A tyrosine on one of the target's helices was the landmark of this site, which also took in a strand and several loops bearing aromatic, aliphatic and charged side chains. The target was pyridoxamine 5'-phosphate oxidase from Thermogemmatispora, and the binder was a three-helix miniprotein of 70 residues. Every structure and binding verdict here was computed, not measured.

Target sequence: MSQRDMRAALQRRSEIEITVKGRSSGRAYTYPVWFILEGEALYLLPVRGTETGWYKNLRQAPTLQVRAGQQTFATDVRLIEDQDRVAAITERFREKYGARQIQAYYPLINVAVEVPLSGQPG

Starting binder: MTPEERAARDERIRARAREETAEVLREMKAKGESQAFDEVVRRAVRALGLSPEQRRRFRPAFDMVHQMRD

In the starting model, the binder's third helix made most of the contacts. Each candidate was built from the running best and compared with it.

Following R18→L, A44→V and H66→Y, the complex was predicted to be more stable, and this candidate became the running best. Binder R18 had only grazed target A104 and Y105, the landmark tyrosine, whereas leucine rested against Y105. Binder Y66 lay on target P32, giving up histidine's contact with target Y31 and hydrogen bond to the T30 backbone. Binder position 44 made no lasting contact. Added nonpolar packing may have helped, but the swaps were not tested separately.

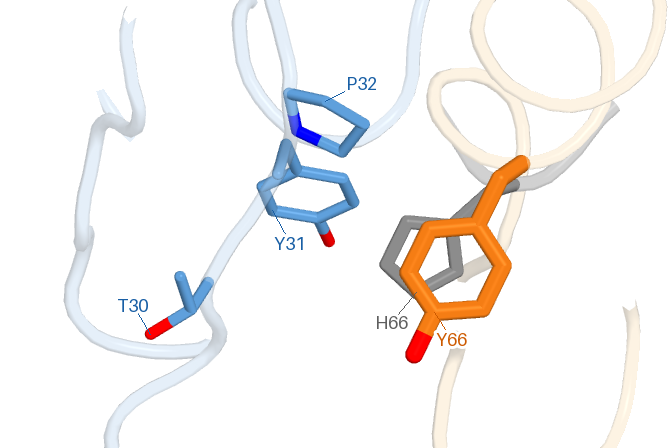
H66→Y beside target T30, Y31 and P32, with the old side chain gray, the new one orange and target residues blue. Throughout, dashed lines are the polar contacts of just the one model drawn; the discussion ignores those that don't recur across predictions.

M64→V with M68→Y probably impaired binding severely. Binder M64 had nestled among target W34, V47, Y105 and Y106, and binder M68 against target V47 and R48. The candidate could not be placed reliably on the target. Short valine and bulky tyrosine may both have been poor substitutes for flexible methionine.

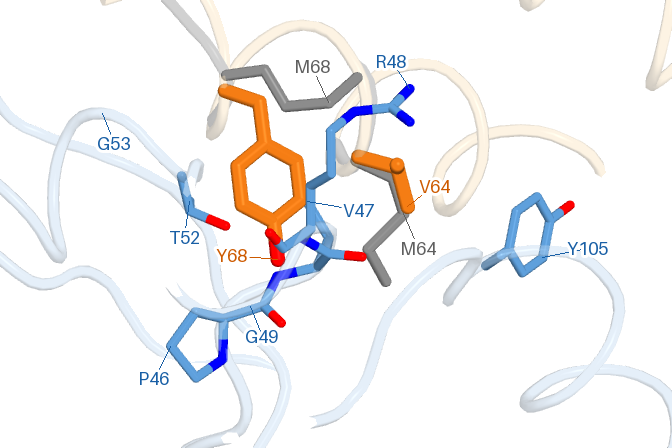
M64→V and M68→Y laid onto the earlier pose, near target V47, R48, T52 and Y105.

Taken together, F37→V, D63→G and M64→R appeared to disfavor predicted binding strongly. Binder F37 and D63 had both touched target P32, and the new contacts were uncertain. Arginine would have brought a charge into M64's largely nonpolar surroundings, and glycine tends to loosen helices, so there was more than one plausible cause.

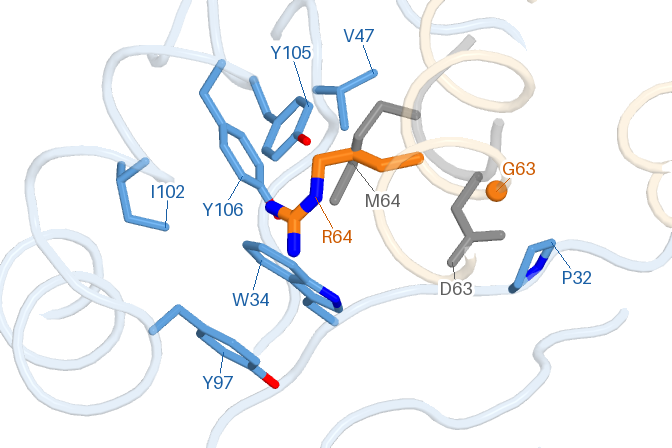
M64→R and D63→G laid onto the earlier pose, near target P32, W34, V47 and Y105.

When Q67→F was introduced, the computed verdict was a large impairment. Binder Q67 had fitted against target V33, V47 and W54, hydrogen bonding to W54 and the backbone of P32. No dependable arrangement emerged with phenylalanine, whose larger side chain cannot supply an amide's hydrogen bonds.

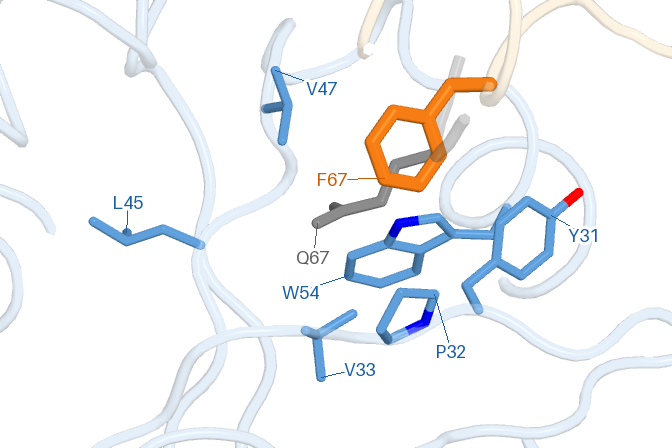
Q67→F among target P32, V33, V47 and W54.

The candidate with R59→S, A61→L and Q67→Y showed far poorer predicted binding. It removed both the glutamine and the arginine that had formed a salt bridge with target E15, while binder A61 had merely brushed target Y105. Either loss could have mattered, but the model was too uncertain to show the new contacts.

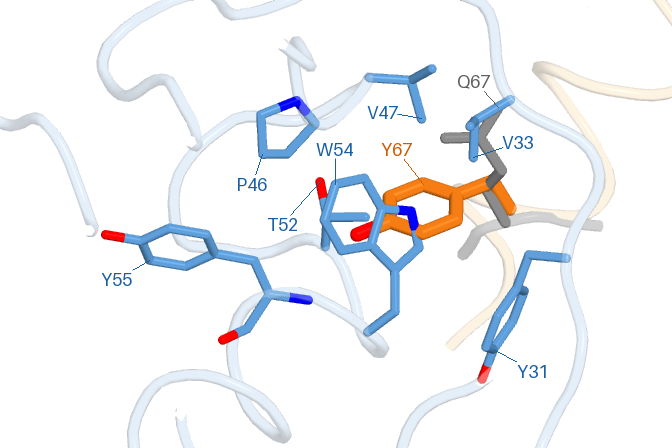
Q67→Y laid onto the earlier pose, near target V33, V47 and W54.

The short version for F58→M with A61→R: much worse binding was expected. Both original residues had only skimmed target Y105, so their contacts did not explain why the candidate found no convincing placement.

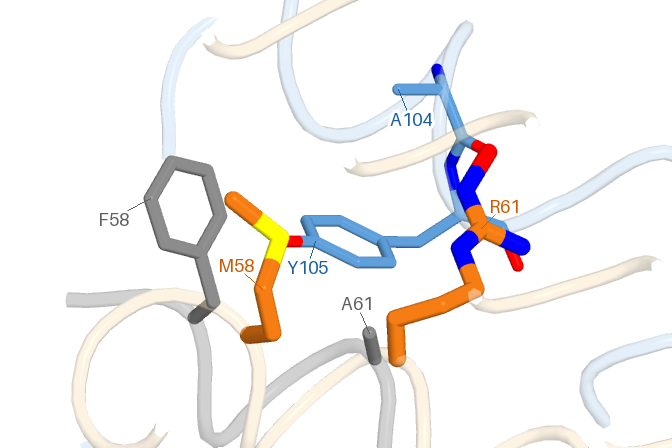
A61→R and F58→M beside target A104 and Y105.

Following R14→K, L18→V and Y66→F, the modelled complex was far less stable. Binder R14 had lain against target A104 and Y105 and hydrogen bonded to the latter. Binder L18 had also touched target Y105, and binder Y66 had met target P32. The new contacts were unresolved, but even conservative swaps change reach and hydrogen bonding, and these changes may have added up.

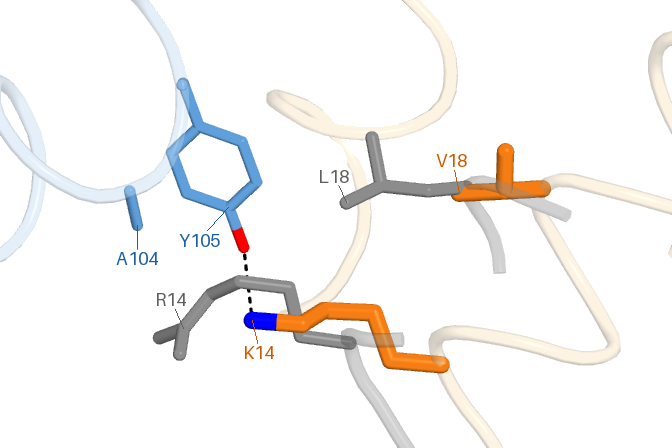
R14→K and L18→V beside target A104 and Y105.

P60→Y probably impaired binding, according to the prediction. The binder's compact proline had sat against target W34 and Y105. Tyrosine may have been too large for that space, although its position could not be established.

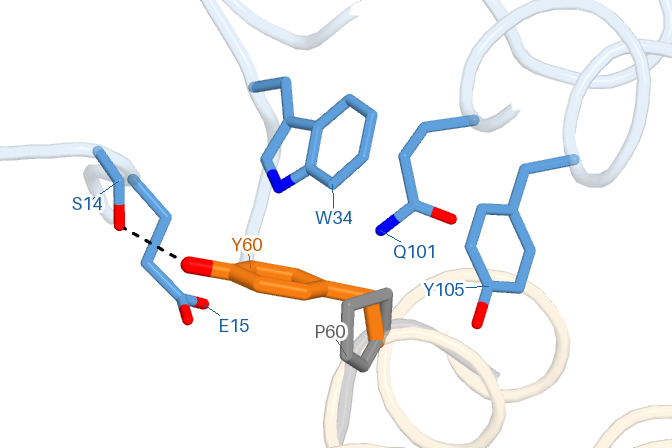
P60→Y near target E15, W34, Q101 and Y105.

Taken on its own, Q67→D appeared to disfavor computed binding heavily, and it gave no trustworthy model. Aspartate is shorter than glutamine and charged, a likely liability beside target V33, V47 and W54. Polarity alone was evidently not enough here.

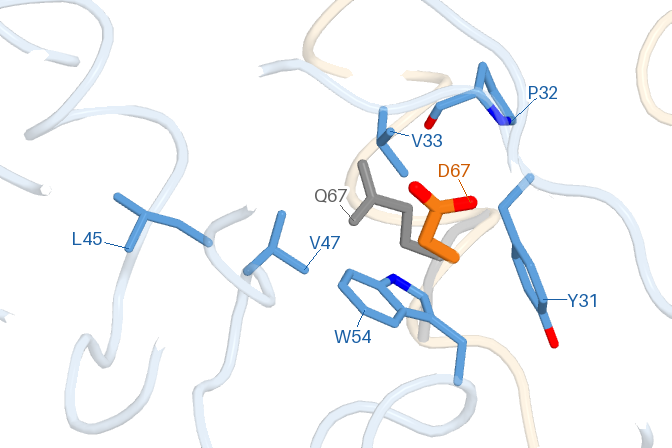
Q67→D laid onto the earlier pose, among target P32, V33, V47 and W54.

When K31→S was introduced, the predicted verdict was improvement, and the swap joined the running best. Neither side chain held a steady contact with the target. Elsewhere, binder R14 lost its contacts with target A104 and Y105, while binder R59, P60 and D63 picked up contacts with that pair. The interface had shifted, but the contacts did not reveal why serine helped.

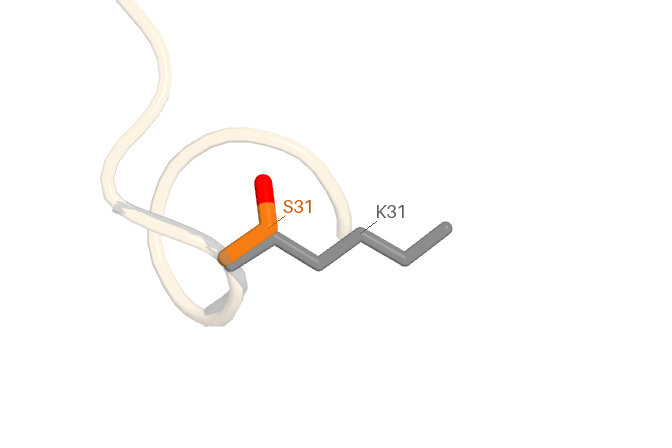
K31→S with the old binder laid onto the new pose and no target residue near enough to draw.

The candidate with K29→D and D63→I showed far better predicted binding and became the running best. Binder K29 had been near the like charge of target R27, a pairing that aspartate removed. Binder D63, most recently against target Y105, had in earlier models sat near the negative target E15. Isoleucine instead packed against target E15 and P32, while binder R14 and F37 regained their packing. Relief of charge repulsion was a reasonable explanation for either swap, though neither was isolated.

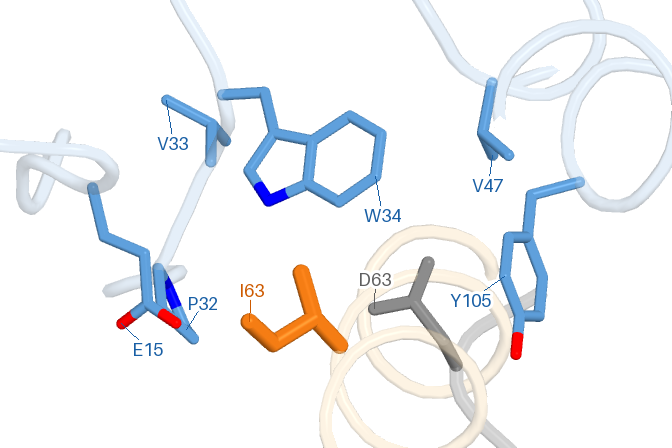
D63→I near target E15, P32, W34 and Y105.

The short version for F37→Y with Y66→R: much worse binding was predicted. Binder Y37 scarcely reached target P32, where phenylalanine had rested. Binder R66 kept that proline contact but lost target Y31, and the backbone hydrogen bond from binder R69 to target Y31 also vanished. A looser hold on this strand may have been the cost.

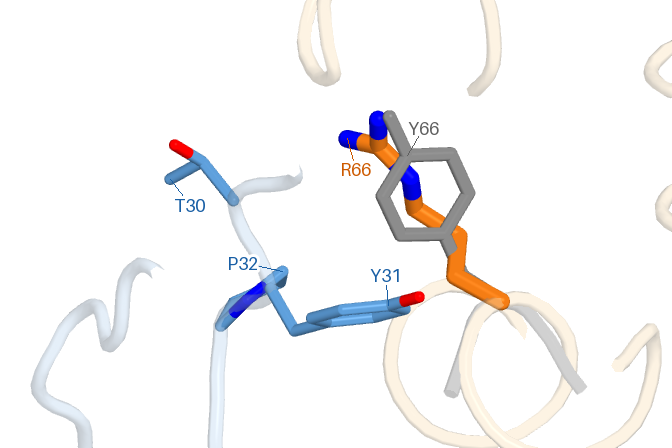
Y66→R beside target T30, Y31 and P32.

Following F37→I, M64→V and R69→F, the complex was computed to be less stable. Binder V64 kept target V47 and Y105 but fell short of W34 and Y106, and binder I37 only grazed target P32. Binder F69 retained the hydrogen bond to target Y31, as a backbone interaction can. Reduced packing seemed the likeliest cause, despite contacts gained by binder A61 and Q67.

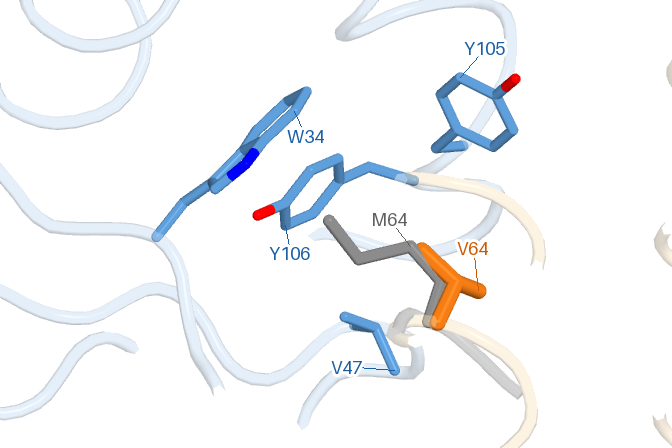
M64→V among target W34, V47, Y105 and Y106.

I63→L with M68→L probably made little difference to modelled binding, and the running best stayed unchanged. Binder L63 met target E15 and P32, as isoleucine had. Binder L68 kept target V47 and R48 while losing T52. Both positions seemed to tolerate a similar nonpolar side chain.

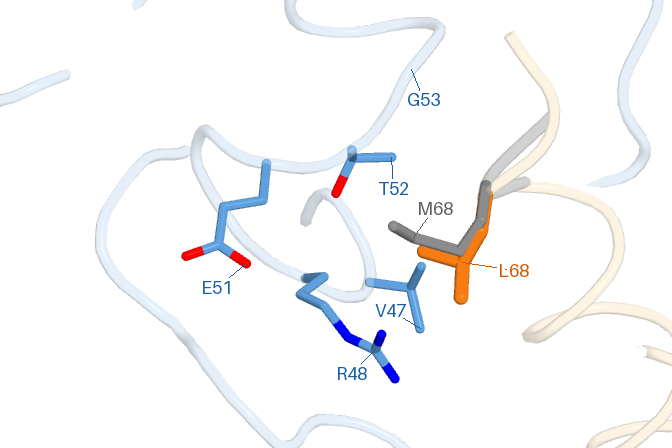
M68→L near target V47, R48 and T52.

Taken on its own, R14→W appeared to disfavor predicted binding sharply. Tryptophan still lay on target Y105 but lost arginine's hydrogen bond to it and the contact with target A104. A broad ring apparently could not replace a long, flexible side chain with a polar tip.

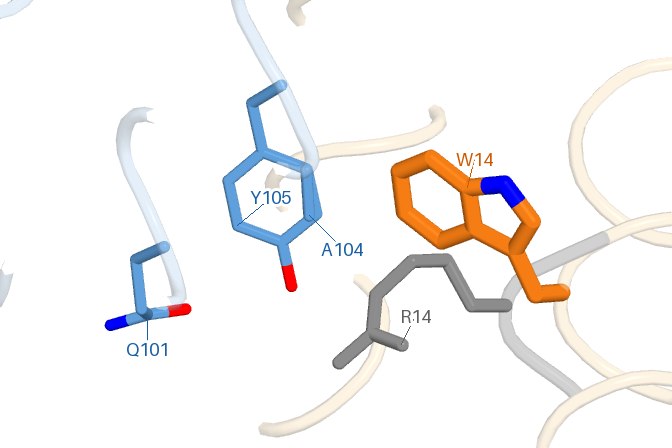
R14→W beside target Q101, A104 and Y105.

When F58→G and Q67→N were introduced, the computed verdict was severe impairment. Binder N67 lost target V33 but kept V47 and W54, with hydrogen bonds to W54 and the P32 backbone. Binder G58 gave up a faint contact with target Y105, and binder R14 slipped off target A104. These modest changes explained the large drop poorly; glycine may also have destabilized the third helix.

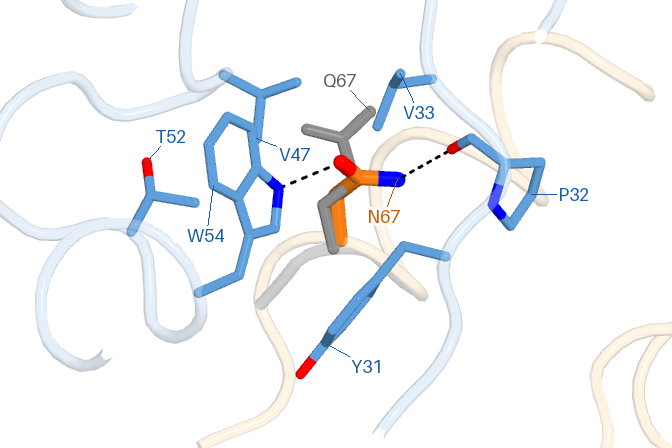
Q67→N among target P32, V33, V47 and W54.

The R14→P candidate showed far poorer predicted binding. Proline kept none of arginine's contacts with target A104 and Y105. Lacking a backbone amide hydrogen, it may also have disturbed the binder's first helix.

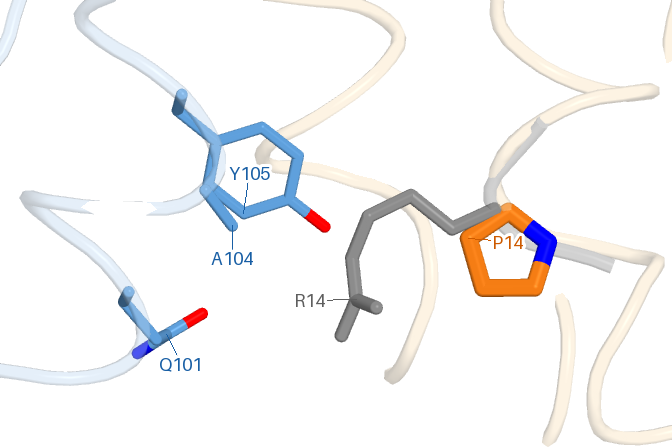
R14→P near target Q101, A104 and Y105.

The short version for P60→D: much worse binding was expected. Aspartate still touched target W34 and Y105 and even added hydrogen bonds to Q101 and Y105. However, binder R14 lost its packing and binder R69 its hydrogen bond to target Y31. The new bonds may not have repaid those losses or the cost of partly shielding a charge from water.

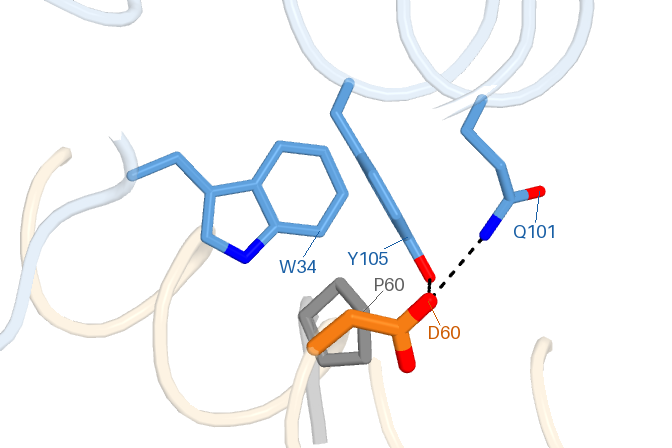
P60→D beside target W34, Q101 and Y105.

The overall best design carried R18→L, K29→D, K31→S, A44→V, D63→I and H66→Y. It was predicted to bind far better than the start, with a confidently modelled interface.

Final binder: MTPEERAARDERIRARALEETAEVLREMDASGESQAFDEVVRRVVRALGLSPEQRRRFRPAFIMVYQMRD

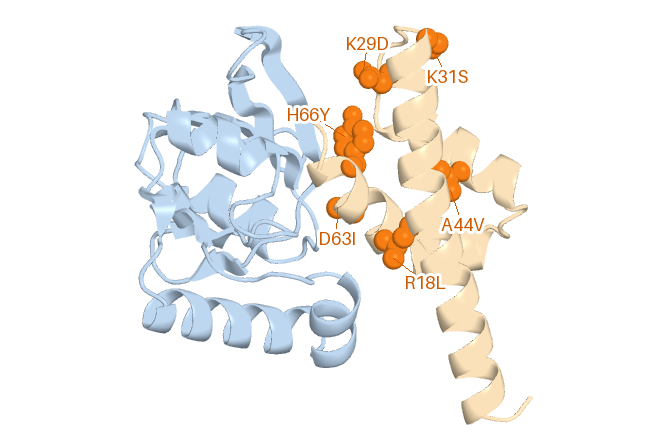
The whole final complex, with the target pale blue, the binder pale orange and side chains that differ from the start as orange spheres.

For this target, the predictions favored an interface carried by the binder's third helix. They preferred compact P60 against target W34 and Y105, long nonpolar M64 reaching target W34, V47, Y105 and Y106, and neutral Q67 hydrogen bonding to target W54. Isoleucine or leucine suited binder position 63, and methionine or leucine suited 68.

Around that core, the favored design placed R14 and L18 on target Y105, and aromatic F37 and Y66 on the target strand bearing Y31 and P32. Binder R59 and D70 formed salt bridges with target E15 and R23, respectively, and the backbone of binder R69 bonded to target Y31. The predictions argued against aromatic or acidic residues at binder positions 60 and 67, and against tryptophan or proline at 14. Less directly, because those swaps came in groups, they also argued against shortening or charging binder position 64 and against leaving like charges beside target E15 and R27.